# A nanobody on the strands of a PqqD family protein

The starting design was a 113-residue nanobody set against the strands and an adjoining loop of a PqqD family protein from Vallitalea.

Target: MLITRKMGVIDRFEPEEEEYLLYDSNKNRIKILNKTGAYIWSLIPDNEFINVDDITNELNKKFDTQVGNEKIKEDAKLFVSDLIKGEVVVAREE

Starting nanobody: DVQLVESGGGLVQPGGSLRLSCAASESIFKRGIMAWYRQGPGEQRELVAVILYTGDSIYADSVKGRFTISRDNAKNMVYLLMSNLRPEDTAVYYCNRGEREPWGQGTQVTVSS

Predicted structure:
């Protein structure tokens, strides 16, 4: 699965909790990403598509855990699914 | 014990002004981002404005230039100054942190001649 940021979504960094505010002006909706979600969001470009597996690889590097890649991979895929359902990212196969 | 208490609503004529206040618990307020929402009769709740802890703010297009969101970080307060009010601004106004439960009771604003 390939993803990119949807055009027209404004982001603002909130330093107090290390969160991102996403604002979709077309829907007049906000989404607040916690610290982990903010990091994942920072990996998603607005000018090209990236593979979700690259996100999981970066999360594994950042979070050195003995639980293994499967838990991190599953959590990242669920979060990316939430971004797609929230229409702040665009997804395609290939 | 988490509380959101909205106040300052009332009945005003078109073109009038009101200042809404939101008292938030320290635990909610210190997370930084706060917002005003409104819900008109028979309508879904909609975003009015959002403000970051730094004071950076974003407004819905329908209220740009008429409404001002602000915050007093020392008092854990968020405000909405509404100017040049129109009948379509009639709604119950709520403050919140991003559409999360629980909501406060809100404060009614009615704009009518």
């Amino acid at each position: 699965m390939l993803i990119t940021r949807k055009m027209g979504v404004i982001d603002r960094f909130e330093p107090e909790e290390e969160e991102y505010l996403l604002y979709d002006s077309n829907k007049n909706r906000i989404k607040i990403l916690n610290k982990t979600g903010a990091y994942i969001w920072s990996l998603i470009p607005d000018n090209e598509f990236i593979n979700v597996d690259d996100i999981t690889n970066e999360l594994n590097k950042k979070f050195d855990t003995q639980v293994g890649n499967e838990k991190i991979k599953e959590d990242a895929k669920l979060f990316v699914s939430d971004l797609i359902k929230g229409e702040v990212v665009v997804a395609r196969e290939e | 014990d988490v509380q959101l208490v909205e106040s300052g609503g009332g009945l005003v004529q078109p073109g009038g002004s009101l200042r809404l206040s939101c008292a938030a618990s320290e635990s909610i307020f210190k997370r930084g981002i706060m917002a005003w929402y409104r819900q008109g009769p028979g309508e879904q709740r909609e975003l009015v404005a959002v403000i970051l802890y730094t004071g950076d703010s974003i407004y819905a297009d329908s209220v740009k230039g008429r409404f001002t969101i602000s915050r007093d970080n020392a008092k854990n307060m968020v405000y909405l100054l509404m100017s040049n009010l129109r009948p379509e601004d009639t709604a119950v106004y709520y403050c919140n942190r991003g559409e999360r439960e629980p909501w406060g009771q809100g404060t009614q604003v009615t704009v009518s001649s």

Numbering is sequential along each chain, not by an antibody scheme. Structures and outcomes alike were predicted, and no binding was measured.

Binder Ile33, Leu47, Val50 and Ile58 covered a hydrophobic patch formed by target Leu21, Tyr23, Ile30 and Ile32. Around it, binder Arg31 and Arg97 paired with target Glu19, binder Asp56 with target Arg12, and binder Glu99 with target Arg29. Each variant was compared with the template, the best design up to then.

## 1. Positions 31 and 52

With p.Arg31Ile in CDR1 and p.Leu52Ile in CDR2, predicted affinity rose. Position 31 gave up its contacts with target Glu17 and Glu19, while binder Lys30 gained a salt bridge to target Glu16. Residue 52 kept target Arg12 but traded Glu14 for Leu21, plausibly extending the hydrophobic core. This variant became the template.

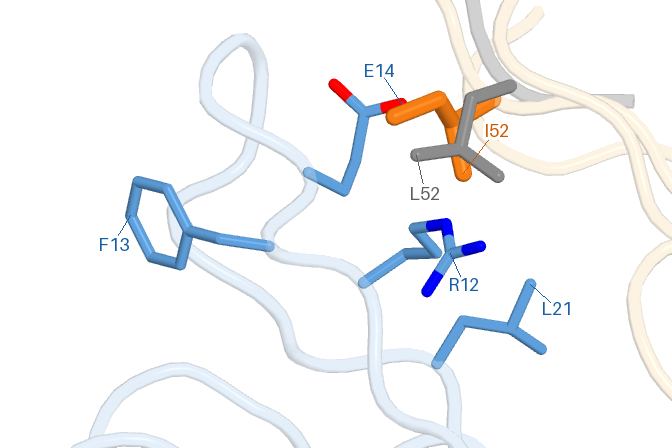
Binder p.Leu52Ile near target Arg12, Glu14 and Leu21, with the old side chain gray, the new one orange and target residues blue. Throughout, dashed lines are the polar contacts of just the one model drawn; the description keeps to bonds found in a majority of the models.

## 2. Positions 30 and 56

Computed binding went down sharply with p.Lys30Thr in CDR1 and p.Asp56Gly in CDR2. Threonine still touched target Glu16 but had no charge to pair with it, and glycine lost the salt bridge to target Arg12. Either loss could have contributed.

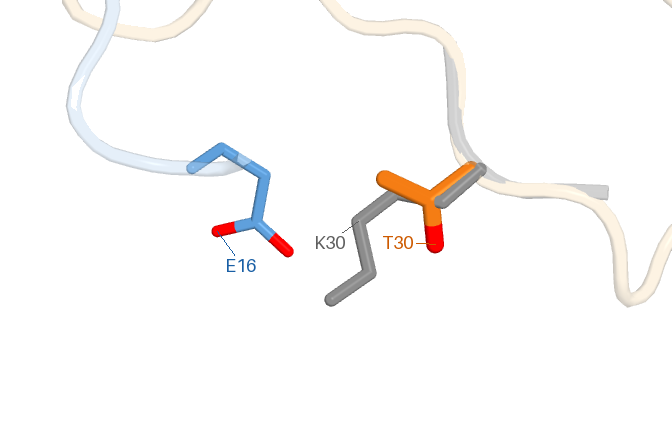
Binder p.Lys30Thr beside target Glu16.

## 3. Positions 52 and 56

The CDR2 pair p.Ile52Val and p.Asp56Pro was computed to be strongly unfavorable. The shorter valine met target Glu14 instead of Arg12 and Leu21. Proline replaced the salt bridge to target Arg12 with a backbone hydrogen bond, and binder Thr54 left target Pro15.

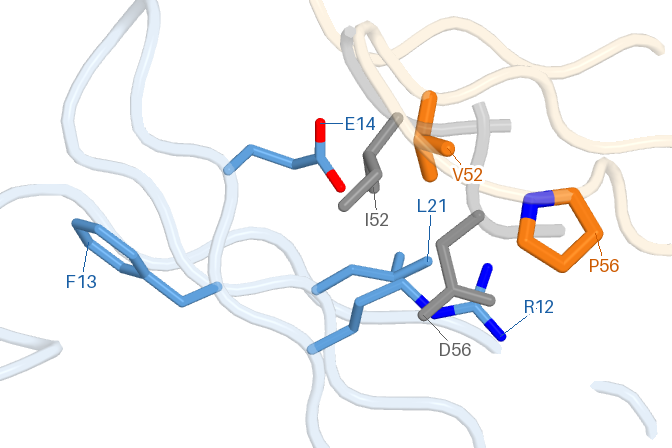
Binder p.Ile52Val and p.Asp56Pro near target Arg12, Glu14 and Leu21.

## 4. Positions 52 and 54

Predicted affinity fell steeply with p.Ile52Trp and p.Thr54Ile. The complex could not be placed reliably, leaving the new contacts unknown. Tryptophan may have been too bulky for the space by target Arg12 and Leu21.

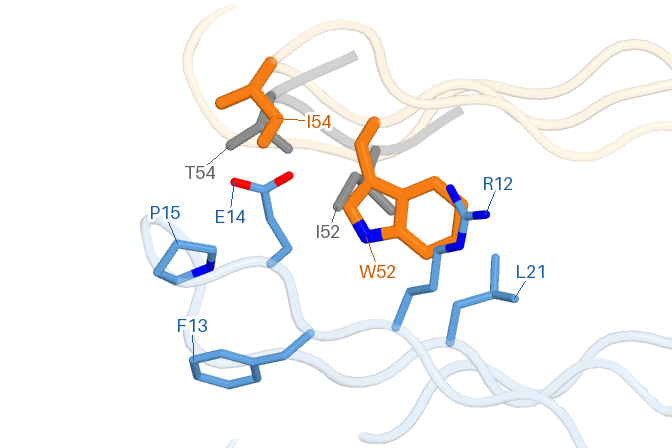
Binder p.Ile52Trp and p.Thr54Ile near target Arg12, Pro15 and Leu21.

## 5. Positions 33 and 35

The CDR1 mutations p.Ile33Gln and p.Ala35Met sent computed binding far down. No dependable pose emerged. Glutamine may have been too polar for target Leu21 and Ile32, and methionine too long where alanine had only grazed target Ile30.

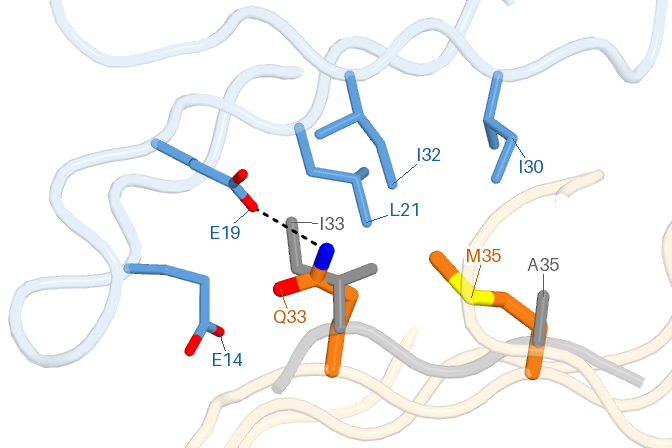
Binder p.Ile33Gln and p.Ala35Met near target Leu21, Ile30 and Ile32.

## 6. Positions 53 and 56

Together, p.Tyr53Arg and p.Asp56Glu in CDR2 left predicted affinity about level. Glutamate preserved the salt bridge to target Arg12. Arg53 lacked tyrosine's backbone hydrogen bond to target Glu14 but paired with target Glu16, against which binder Lys30 no longer packed. Gains and losses may have cancelled, and the template stayed.

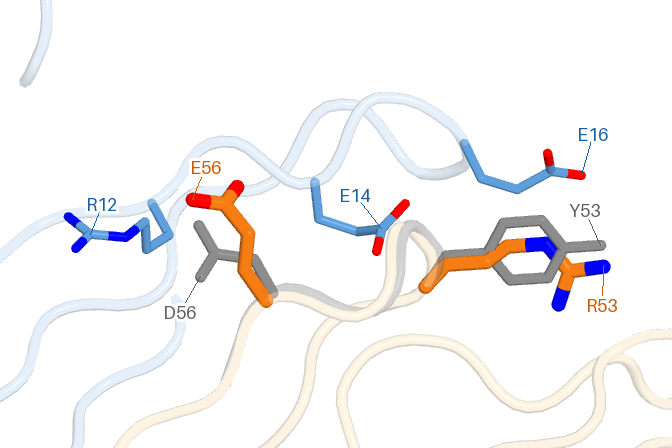
Binder p.Tyr53Arg and p.Asp56Glu with target Arg12, Glu14 and Glu16.

## 7. Positions 58 and 59

Computed binding went down with p.Ile58Val and p.Tyr59Phe in CDR2. Residue 58 still rested on target Tyr23 and residue 59 still only brushed it, so the contacts did not explain the drop.

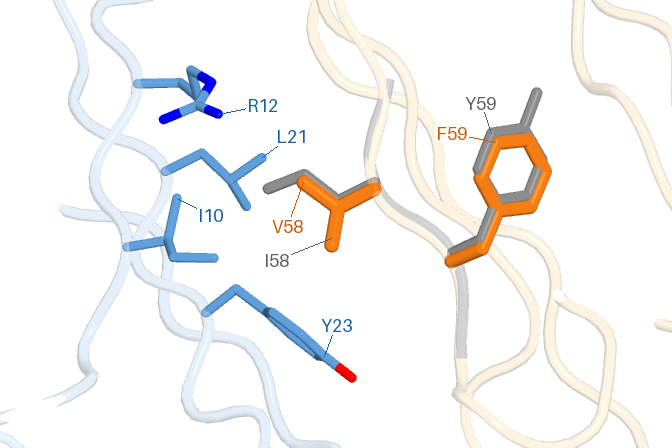
Binder p.Ile58Val and p.Tyr59Phe near target Tyr23.

## 8. Positions 33 and 50

Combining p.Ile33Tyr with p.Val50Met in CDR2 was computed to be highly unfavorable. The binder's placement became uncertain. Both original residues had lain on target Leu21, and two larger side chains may have crowded that spot.

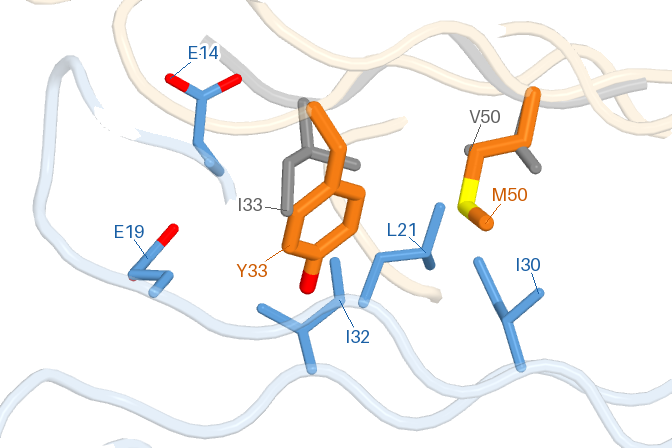
Binder p.Ile33Tyr and p.Val50Met, laid onto the template's pose, near target Leu21, Ile30 and Ile32.

## 9. Positions 50 and 99

A large fall in predicted affinity followed p.Val50Tyr and the CDR3 mutation p.Glu99Trp. Again there was no trustworthy pose. Tyrosine added bulk where valine had met target Leu21 and Ile30, and tryptophan could not form glutamate's salt bridge to target Arg29.

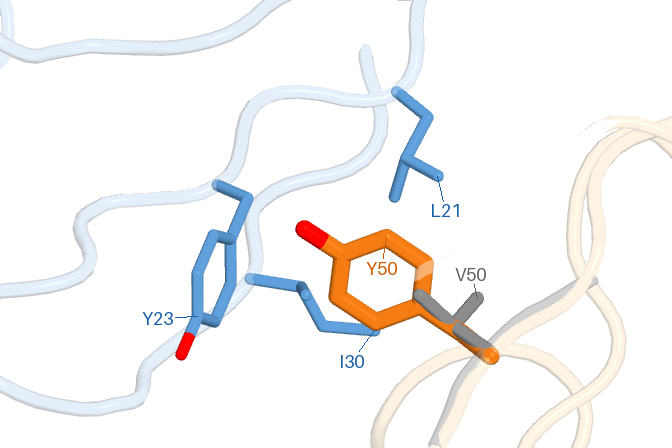
Binder p.Val50Tyr, laid onto the template's pose, near target Leu21, Tyr23 and Ile30.

## 10. Positions 33 and 54

With p.Ile33Tyr and p.Thr54Val, predicted affinity fell. Tyr33 added hydrogen bonds to target Glu14 and Glu19, but Val54 left target Pro15, binder Leu47 lost target Ile30, and binder Val50 lost target Leu21. The new polar contacts apparently did not make up for the lost packing.

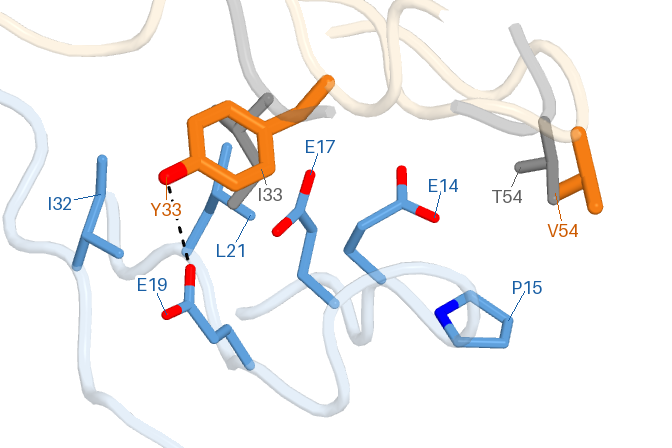
Binder p.Ile33Tyr and p.Thr54Val near target Glu14, Pro15, Glu19 and Leu21.

## 11. Positions 53 and 98

Computed binding went up with p.Tyr53Ser and the CDR3 mutation p.Gly98Glu. Serine kept the backbone hydrogen bond to target Glu14 and added another, as suits a small hydroxyl beside an acidic residue. Glu98 packed against target Ile32, which glycine had hardly reached. Although neither residue 53 nor binder Lys30 now packed on target Glu16, both mutations went forward in the new template.

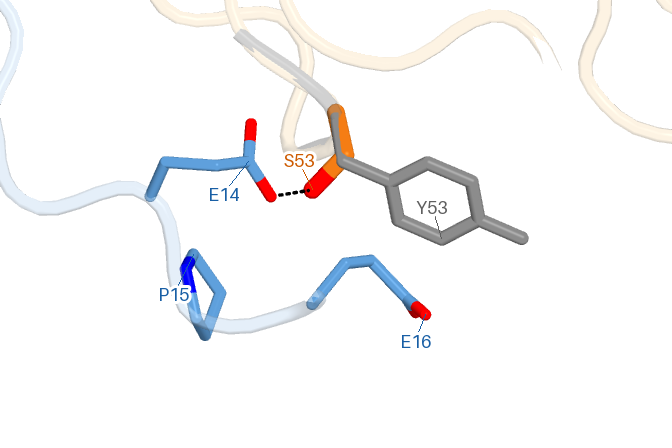
Binder p.Tyr53Ser beside target Glu14, Pro15 and Glu16.

## 12. Positions 33 and 50

Predicted affinity fell a long way with p.Ile33Leu and p.Val50Leu. Of their former target partners, both kept only Leu21. Binder Ile52 also lost target Arg12 and Leu21, and binder Arg97 lost target Ile32. The core seemed to need a particular shape as well as hydrophobicity.

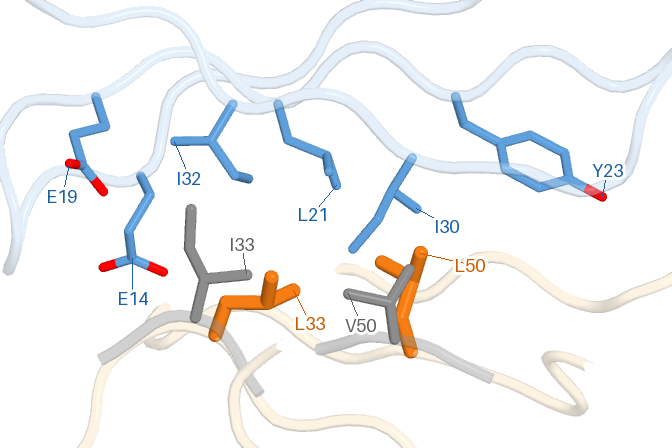
Binder p.Ile33Leu and p.Val50Leu near target Leu21, Ile30 and Ile32.

## 13. Positions 33 and 97

The pair p.Ile33Lys and p.Arg97Leu, the latter in CDR3, was computed to be unfavorable. Lysine formed salt bridges to target Glu17 and Glu19 but left Leu21. Leu97 kept target Ile32 without arginine's bridge to Glu19. Moving the positive charge inward probably cost hydrophobic cover.

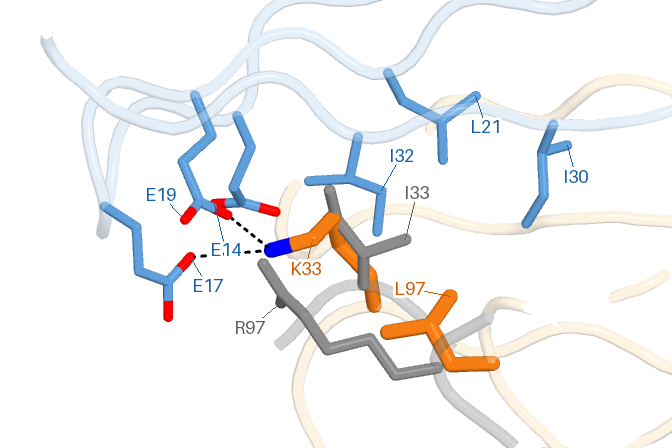
Binder p.Ile33Lys and p.Arg97Leu near target Glu17, Glu19, Leu21 and Ile32.

## 14. Positions 33 and 53

Computed binding went down with p.Ile33Leu and p.Ser53Tyr. Leucine retained isoleucine's partners this time. Tyrosine regained target Glu16 but lacked serine's extra hydrogen bond to target Glu14. That bond may matter, though leucine's shape could also have been responsible.

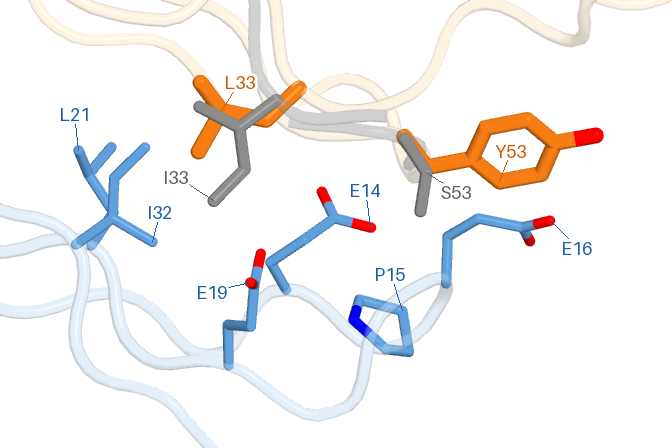
Binder p.Ile33Leu and p.Ser53Tyr near target Glu14, Glu16, Leu21 and Ile32.

## 15. Positions 50 and 54

For p.Val50Trp with p.Thr54Ile, predicted affinity fell sharply. Ile54 stayed on target Pro15. Tryptophan spread across target Arg12, Leu21 and Tyr23 but lost Ile30, while binder Ile52 came off target Leu21, perhaps displaced by the ring.

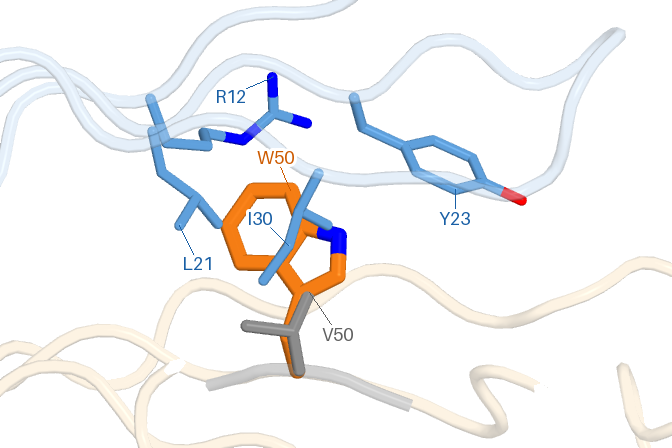
Binder p.Val50Trp near target Arg12, Leu21, Tyr23 and Ile30.

## 16. Positions 33 and 58

Introducing p.Ile33Pro and p.Ile58Val brought computed binding down. Proline kept target Glu14 and Ile32 but missed Leu21. That gap may have outweighed Val58's added contact with target Arg12 and a new hydrogen bond from binder Glu98 to the backbone of target Ile32.

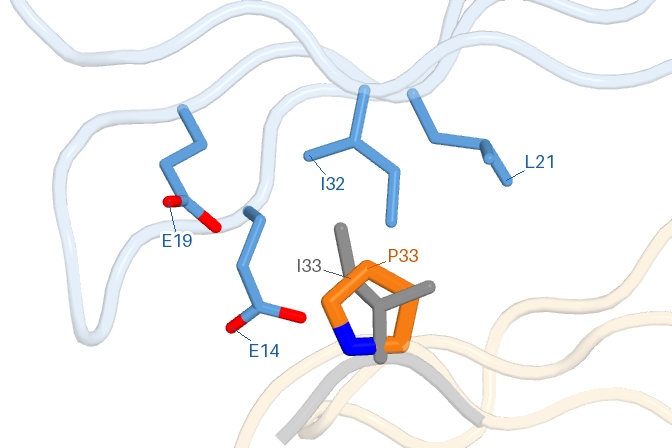
Binder p.Ile33Pro near target Glu14, Leu21 and Ile32.

## 17. Positions 33 and 58

Pairing p.Ile33Tyr with p.Ile58Val was computed to be very unfavorable. Val58 again touched target Arg12 and Tyr23, but Tyr33 lost target Glu14. Binder Val50 left target Ile30, and binder Arg97 left target Glu19 and Ile32. Only residue 33 differed from the previous variant, suggesting that the ring disturbed its neighbors.

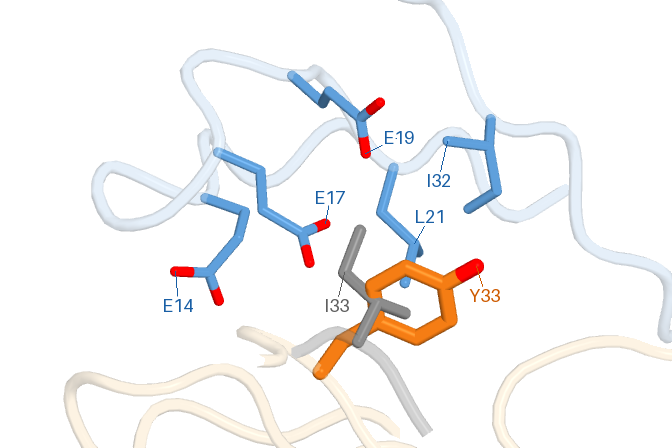
Binder p.Ile33Tyr near target Glu14, Glu19, Leu21 and Ile32.

## 18. Positions 52 and 98

Computed binding went down heavily with p.Ile52Arg and p.Glu98Phe. The pose was too uncertain to interpret. Arginine might have been repelled by target Arg12, and phenylalanine might have crowded target Ile32.

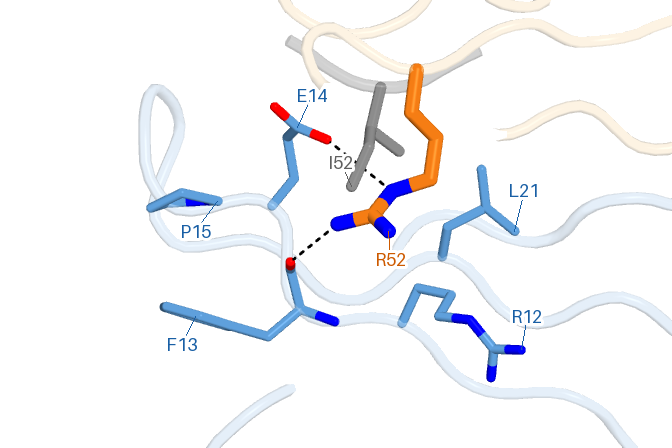
Binder p.Ile52Arg near target Arg12, Glu14 and Leu21.

## 19. Positions 56 and 98

Predicted affinity fell with p.Asp56Met and p.Glu98Ser. Methionine lay against target Arg12 without a salt bridge, and serine scarcely reached target Ile32, so both positions had lost an interaction.

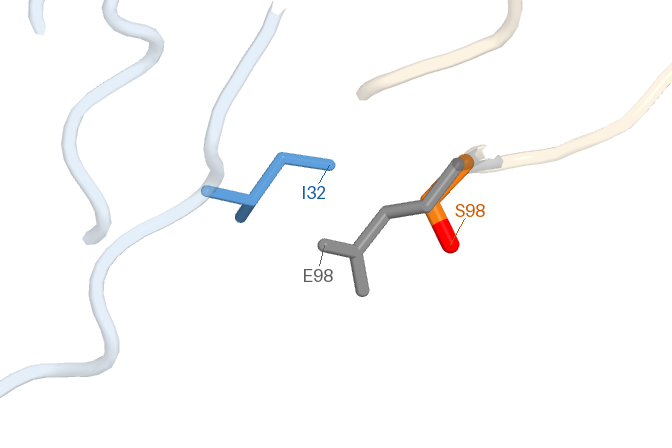
Binder p.Glu98Ser beside target Ile32.

## The final design and what the target wants

Variant 11 was the best overall, carrying p.Arg31Ile, p.Leu52Ile, p.Tyr53Ser and p.Gly98Glu. Its predicted affinity was above that of the start, and its interface was modelled with confidence.

Final nanobody: DVQLVESGGGLVQPGGSLRLSCAASESIFKIGIMAWYRQGPGEQRELVAVIISTGDSIYADSVKGRFTISRDNAKNMVYLLMSNLRPEDTAVYYCNREEREPWGQGTQVTVSS

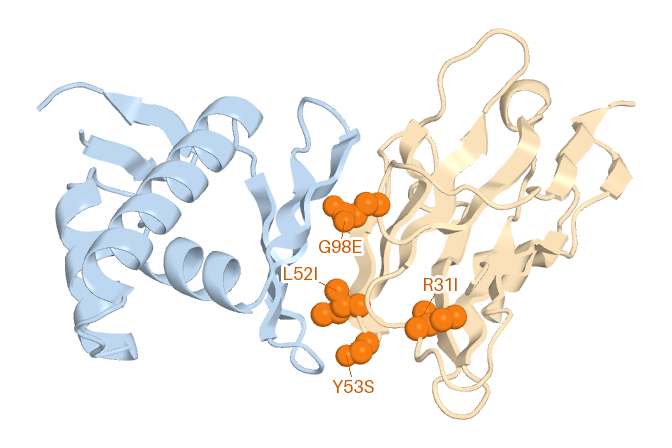
The final complex, with the target pale blue, the binder pale orange and side chains that differ from the start as orange spheres.

Because mutations came in pairs, single-position preferences remain inferences. The predictions favored compact, branched hydrophobic residues at the center: binder Ile33, Val50 and Ile52 around target Leu21, and binder Ile58 on target Tyr23. Framework Leu47, never varied, met target Tyr23 and Asn28.

At the rim they favored an acid at binder position 56 for target Arg12, binder Ser53 for target Glu14, binder Thr54 on target Pro15, and binder Glu98 reaching target Ile32. Binder Arg97 and Glu99 supplied the matching charges for target Glu19 and Arg29.

The predictions argued against aromatic bulk, charge or even modest reshaping at binder positions 33, 50 and 52 of this final core, and against removing the acid at 56. New polar contacts did not pay when packing around target Leu21 was lost.